# Swapping side chains on a minibinder for a Thermofilum cyclophilin-like protein

The target is a cyclophilin TM1367-like domain-containing protein from Thermofilum, possibly just one domain of it. The site spans strands and loops, mixing hydrophobic side chains, charged groups and exposed backbone.

Target sequence: MPRKIEITIEKFGKQLAVLELKEAQIPLSFSNLSQLTRLVTVVKKAGPLLLINIQLPMSPEGSIASGYKTGEVLTVPSSKSLAIVTQDKDSLPLEVYKAGTVKDGLENLLKLEDGSIVTLKARIIAEEEQTV

Starting minibinder, 66 residues: MTPWELMQAIAEEIVRLLSLEMPDGSDSEKDAELHRLMRVARRRHRQGRAREFLAMLRRARRRAAQ

Predicted starting complex, target first:
């Protein structure tokens, strides 16, 4: 059963956003990402991306998609980071892989300044929908 | 405790401490202070004194929470 990782992004105790990453999109990196529980880290702005350093190794996934839409979450294995797409783009100068979406709070993430410090809190959601 | 885990514990304590000591401070002001304290923490780590720094932060956080 595919699982999800829900990542809550906080700044000094206030919830800013929730990300949802899907095992079905990142099957090769999911086990490493599942080790993420809590992390204080830095956010960097890089053109159409907001990079969040998670310091975990990740694997290249299957084929790279043709375009990226605002609100998508990507893995960036070369920098051990997640990226949030802040501006629609057809291509990116980095090797990136779609992982999920910003479930809530994209507007708050768009206001973050380069070098902002955030706290990530991750939990694994087992997708168990038994037929009733 | 790995060096990475120690530096994370330090960062977590600084976040808690700044939330308690600067409740009215802007996020930008708290970010600047967090960056400064992390530079101190990295220096203490190179000197082999990061655990001592963490203990100091925990005492400061406990006092701020009273």

The binder's first helix lies along target Arg38, Leu39 and Val40. Its second meets target Lys11 and the strand from Gly115 to Ile117, and both helices touch the target's loop residue Phe12.

All structures and binding effects here are predicted by computation, and none has been measured. Each mutant is built from and compared with the parent, the best design so far.

## L18F/D31T

This mutant scores far below the parent. Binder Leu18 normally rests against target Phe12, while binder Asp31 forms a salt bridge with target Lys11 and a hydrogen bond to the backbone of Ile117. Threonine gives up the charge and phenylalanine adds bulk. Either could be responsible, and the mutant has no reliable modelled position to inspect.

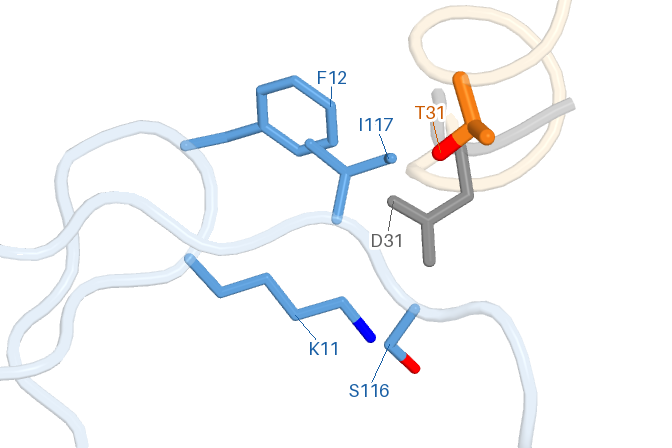
Binder swap D31T, with the old side chain gray, the new one orange, and target Lys11, Phe12, Ser116 and Ile117 blue. The close-ups each come from a single predicted structure, whose polar contacts are dashed; the text counts only contacts that most of the models share.

## W4F/S19T

The pair is predicted to bind better and becomes the new parent. In helix 1, Phe4 keeps tryptophan's contact with target Leu39 but loses its hydrogen bond to Gln55, which suggests that bond is dispensable. Binder Thr19 grazes target Phe12, as serine did, and also Gly13. Neither swap can take the credit alone.

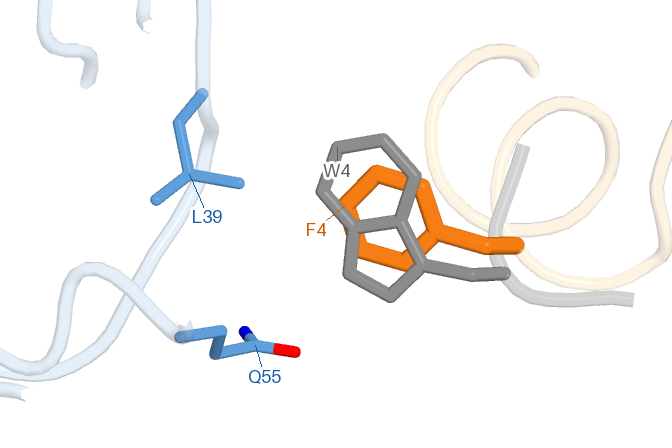
Binder swap W4F beside target Leu39 and Gln55.

## F4H

Histidine is expected to hurt. The binder's Phe4 lies against target Leu39, whereas His4 only brushes Gln55. A smaller, more polar ring is probably a poorer partner for leucine.

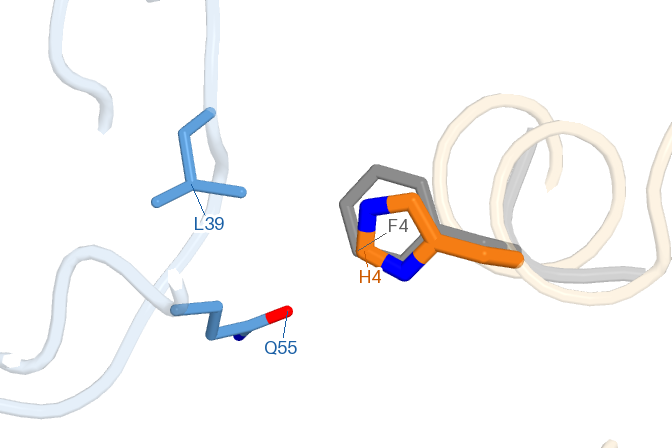
Binder swap F4H with target Leu39 and Gln55.

## Q8M/S28K

Predicted binding is far worse. Binder Gln8 touches target Leu39 and hydrogen-bonds to the backbone of Val40. Methionine loses both contacts and meets target Thr41 instead, while binder Lys28 loses serine's faint contact with target Glu113.

Other contacts move too: binder Phe4 shifts to target Val42 and Asn53, and binder Ala11 trades target Val40 for Ile117. Glutamine's hydrogen bond may hold helix 1 in register, though the second swap clouds that reading.

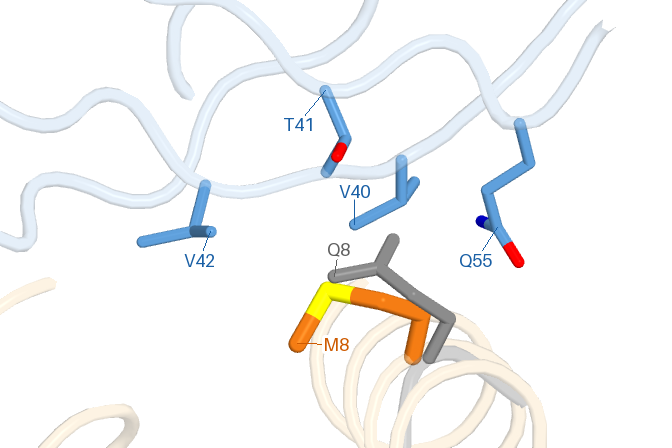
Binder swap Q8M, with the old binder laid onto the new pose, near target Val40, Thr41, Val42 and Gln55.

## D31I

Isoleucine scores far below the parent, and the binder cannot be placed with confidence. A hydrocarbon at this helix 2 position cannot replace aspartate's salt bridge to target Lys11 or its hydrogen bond to the Ile117 backbone. Those polar links likely anchor the helix.

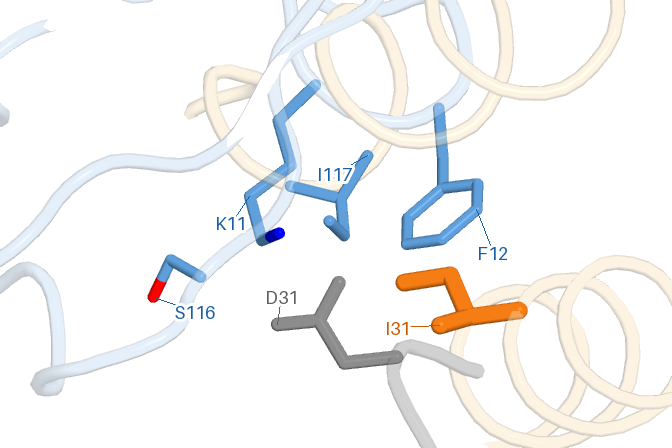
The D31I mutant laid onto the parent's pose, with target Lys11, Phe12, Ser116 and Ile117.

## T19Y/D27W

These two aromatic swaps are expected to hurt badly. Binder Tyr19 presses against target Phe12 and Gly13, which threonine only skims, and binder Trp27 keeps the contact with target Lys11 while adding Leu16. The added packing does not explain the drop, but losing a negative charge beside that lysine might.

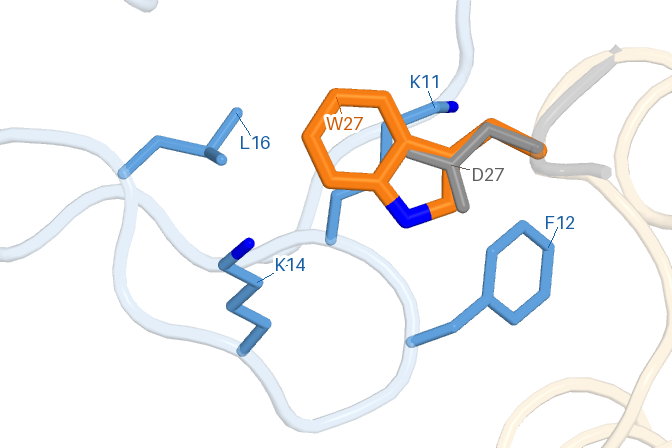
Binder swap D27W among target Lys11, Phe12, Lys14 and Leu16.

## K30R/D31K

This mutant is predicted to bind far worse, with no dependable docking arrangement. In the parent, binder Lys30 leans on target Phe12 and binder Asp31 pairs with target Lys11. Reversing the charge at 31 plausibly turns attraction into repulsion, although arginine at 30 may also contribute.

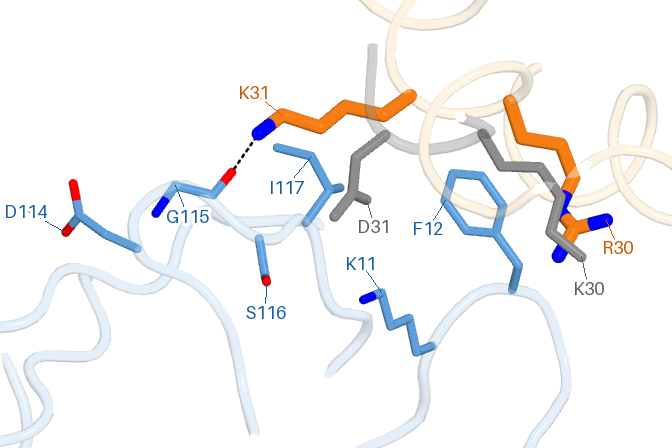
Binder swaps K30R/D31K with target Lys11, Phe12, Asp114, Gly115, Ser116 and Ile117.

## D31W

Tryptophan scores far below the parent and leaves the binder's placement uncertain. Its large neutral ring cannot form aspartate's salt bridge with target Lys11. Every replacement tried here removes the negative charge, which suggests that this loss matters more than size.

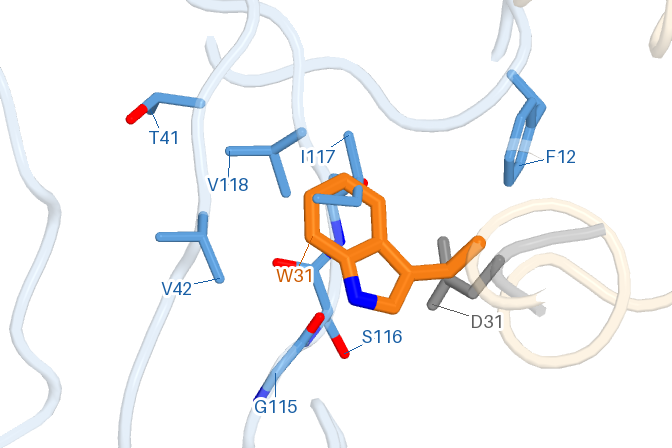
The D31W mutant laid onto the parent's pose, near target Phe12, Thr41, Val42 and Gly115 through Val118.

## H35R

Arginine is expected to help, and it is carried forward. Like histidine at this helix 2 position, it hydrogen-bonds to the backbone of target Gly115 and lies against Ile117. The unchanged contacts do not explain the gain, though a longer, more flexible donor may reach the backbone more comfortably.

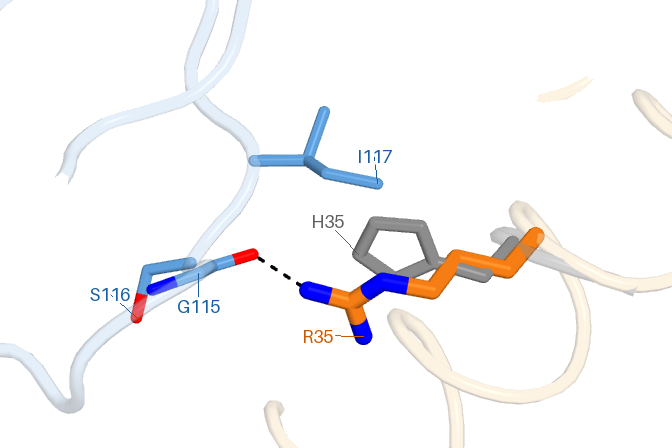
Binder swap H35R beside target Gly115, Ser116 and Ile117.

## R35E

With glutamate, the binder is predicted to bind far worse. It still touches target Ile117, but the hydrogen bond to Gly115 disappears. A backbone carbonyl needs a donor, which a carboxylate lacks, and nearby target Glu113 and Asp114 may also disfavor another acid.

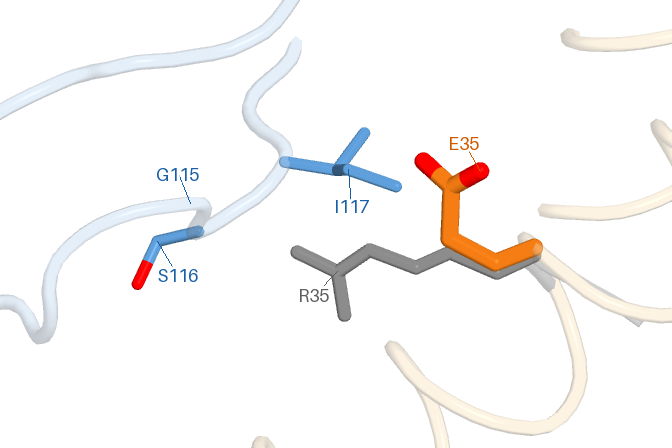
Binder swap R35E with target Gly115, Ser116 and Ile117.

## D27E

This swap scores far below the parent. Binder Asp27 sits against target Lys11, whereas the longer glutamate only grazes Lys11, Phe12 and Lys14. On the other helix, binder Glu12 loses contact with target Arg38. Since the charge is unchanged, side-chain length appears to matter here.

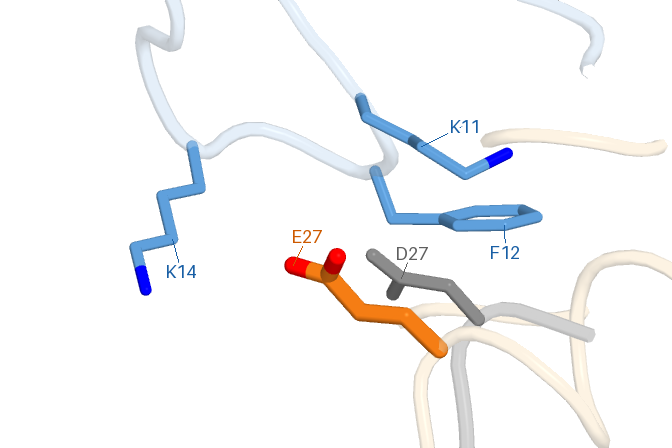
Binder swap D27E near target Lys11, Phe12 and Lys14.

## K30T

Threonine is expected to hurt a great deal. Both side chains contact target Phe12, so the contacts offer no clear cause. Lysine's long carbon chain may cover the ring better, and beta-branched threonine is generally less at home in a helix.

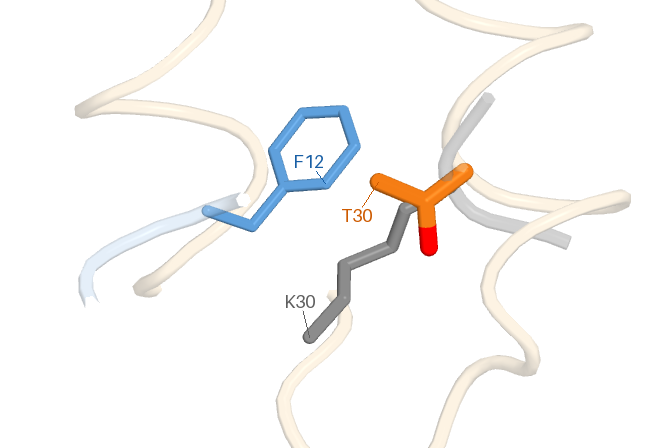
Binder swap K30T beside target Phe12.

## Q8R/R35E

The double mutant scores far below the parent and yields no trustworthy complex. It replaces the binder residues that hydrogen-bond to the target backbone at Val40 and Gly115. R35E alone already brings a large predicted loss, so this says little about arginine at position 8.

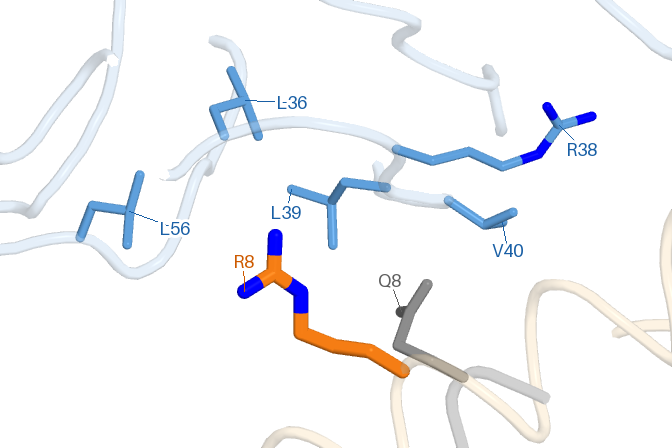
Binder swap Q8R among target Leu36, Arg38, Leu39, Val40 and Leu56.

## R35G

The glycine mutant is predicted to bind worse. Without a side chain, the position loses both the hydrogen bond to target Gly115 and the packing against Ile117. The penalty is smaller than glutamate's, consistent with a negative charge costing more here than an empty space.

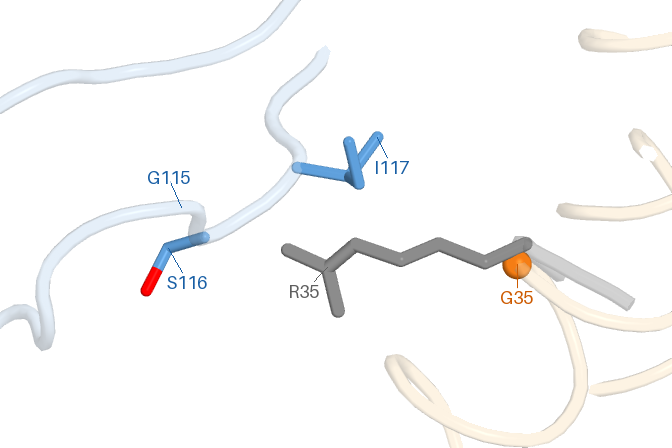
Binder swap R35G near target Gly115, Ser116 and Ile117.

## F4D/V15S

Together these swaps are expected to hurt severely, and no convincing binding mode emerges. In the parent's first helix, Phe4 covers target Leu39, and Val15 touches target Phe12 and Val40. Small polar replacements probably weaken that hydrophobic face, though their separate effects are unknown.

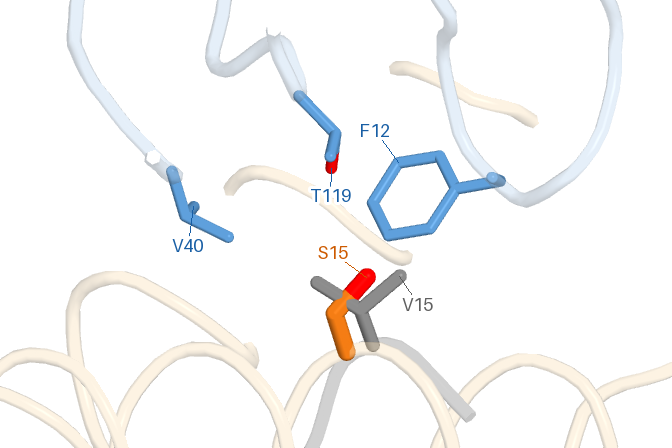
Binder swap V15S with target Phe12, Val40 and Thr119.

## F4I/K30I

Predicted binding is far worse, and the binder's position is unresolved. The parent's Phe4 and Lys30 lie against target Leu39 and Phe12, respectively. Isoleucine offers neither a flat ring nor a long flexible chain, so hydrophobicity alone seems insufficient in at least one of these spots.

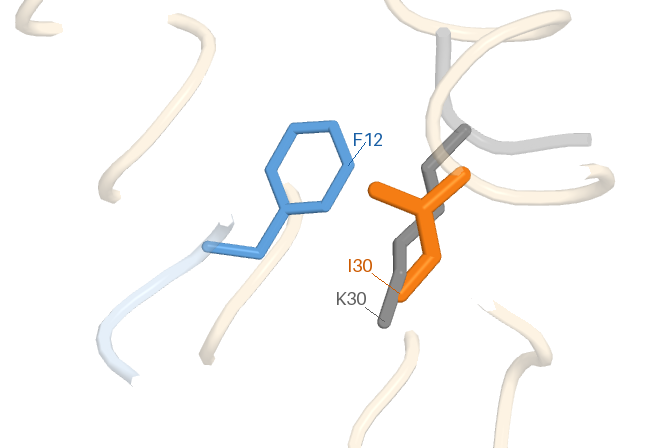
Binder swap K30I next to target Phe12.

## E12D

Aspartate scores about level with the parent, so Glu12 stays. In helix 1, glutamate rests against target Arg38, and the shorter acid forms a salt bridge with it. Competition from water may explain why that bridge brings no clear gain.

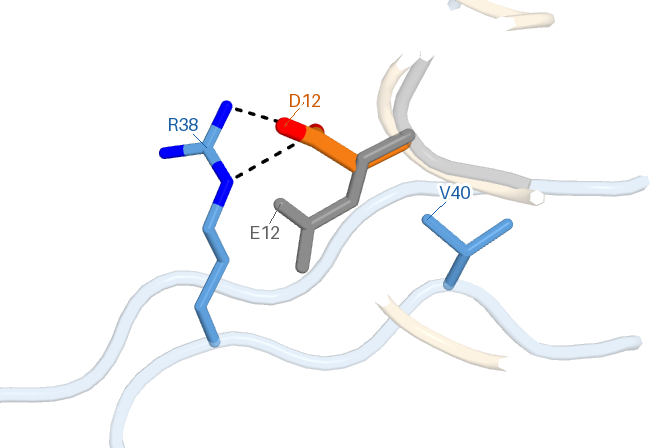
Binder swap E12D beside target Arg38 and Val40.

## L34F

Phenylalanine scores above the parent and is kept. Binder Leu34, in helix 2, touches target Phe12 and Ile117, whereas the new ring spans Val40 and Ile117. Relative to this parent, binder Asp31 gains contact with target Ser116 and regains its hydrogen bond to the Ile117 backbone, while binder Arg35 stops packing against Ile117. The larger ring may fill the space between the strands better and subtly reseat the helix.

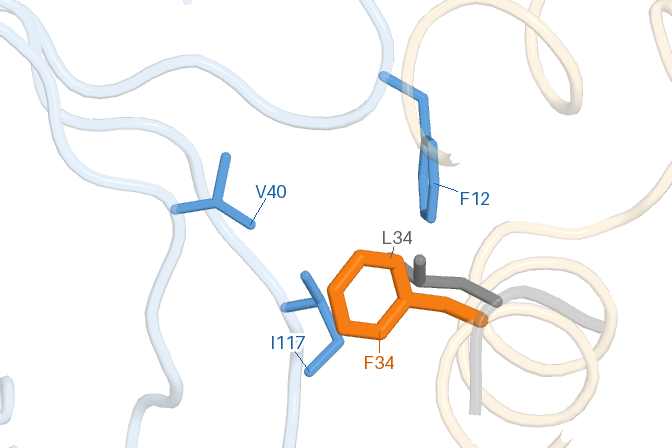
Binder swap L34F among target Phe12, Val40 and Ile117.

## The final design: W4F/S19T/L34F/H35R

The best design carries these four swaps. It is predicted to bind far better than the starting design, and its interface is modelled with confidence.

Final sequence: MTPFELMQAIAEEIVRLLTLEMPDGSDSEKDAEFRRLMRVARRRHRQGRAREFLAMLRRARRRAAQ

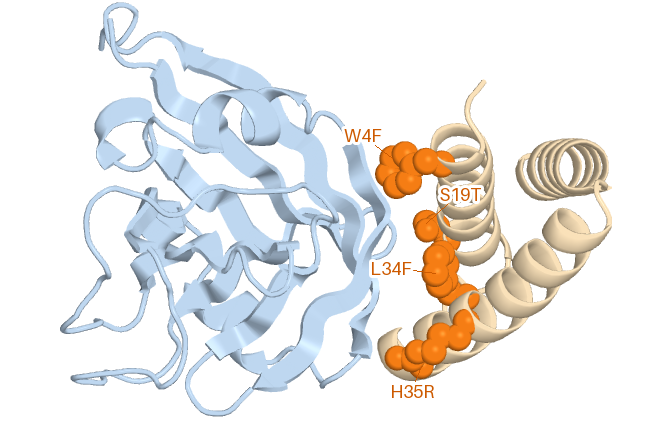
The whole final complex, with the target pale blue, the binder pale orange and the side chains that differ from the start as orange spheres.

## What this target wants

The predictions favor a hydrophobic center held in place by polar anchors. On the binder, Phe4 covers target Leu39, while Ala11, Val15, Leu18, Phe34 and the long chain of Lys30 meet the patch formed by target Phe12, Val40 and Ile117.

Around that center, they favor short acids at binder positions 27 and 31 beside target Lys11, with Asp31 the best-supported anchor. Hydrogen-bond donors suit the exposed backbone: binder Arg35 for target Gly115, and probably binder Gln8 for target Val40. Either acid serves at position 12, opposite target Arg38.

The changes to avoid, by these predictions, are removing the acid at 31, lengthening it at 27, putting glutamate or glycine at 35, making position 4 smaller and polar, and placing a beta-branched residue at 30.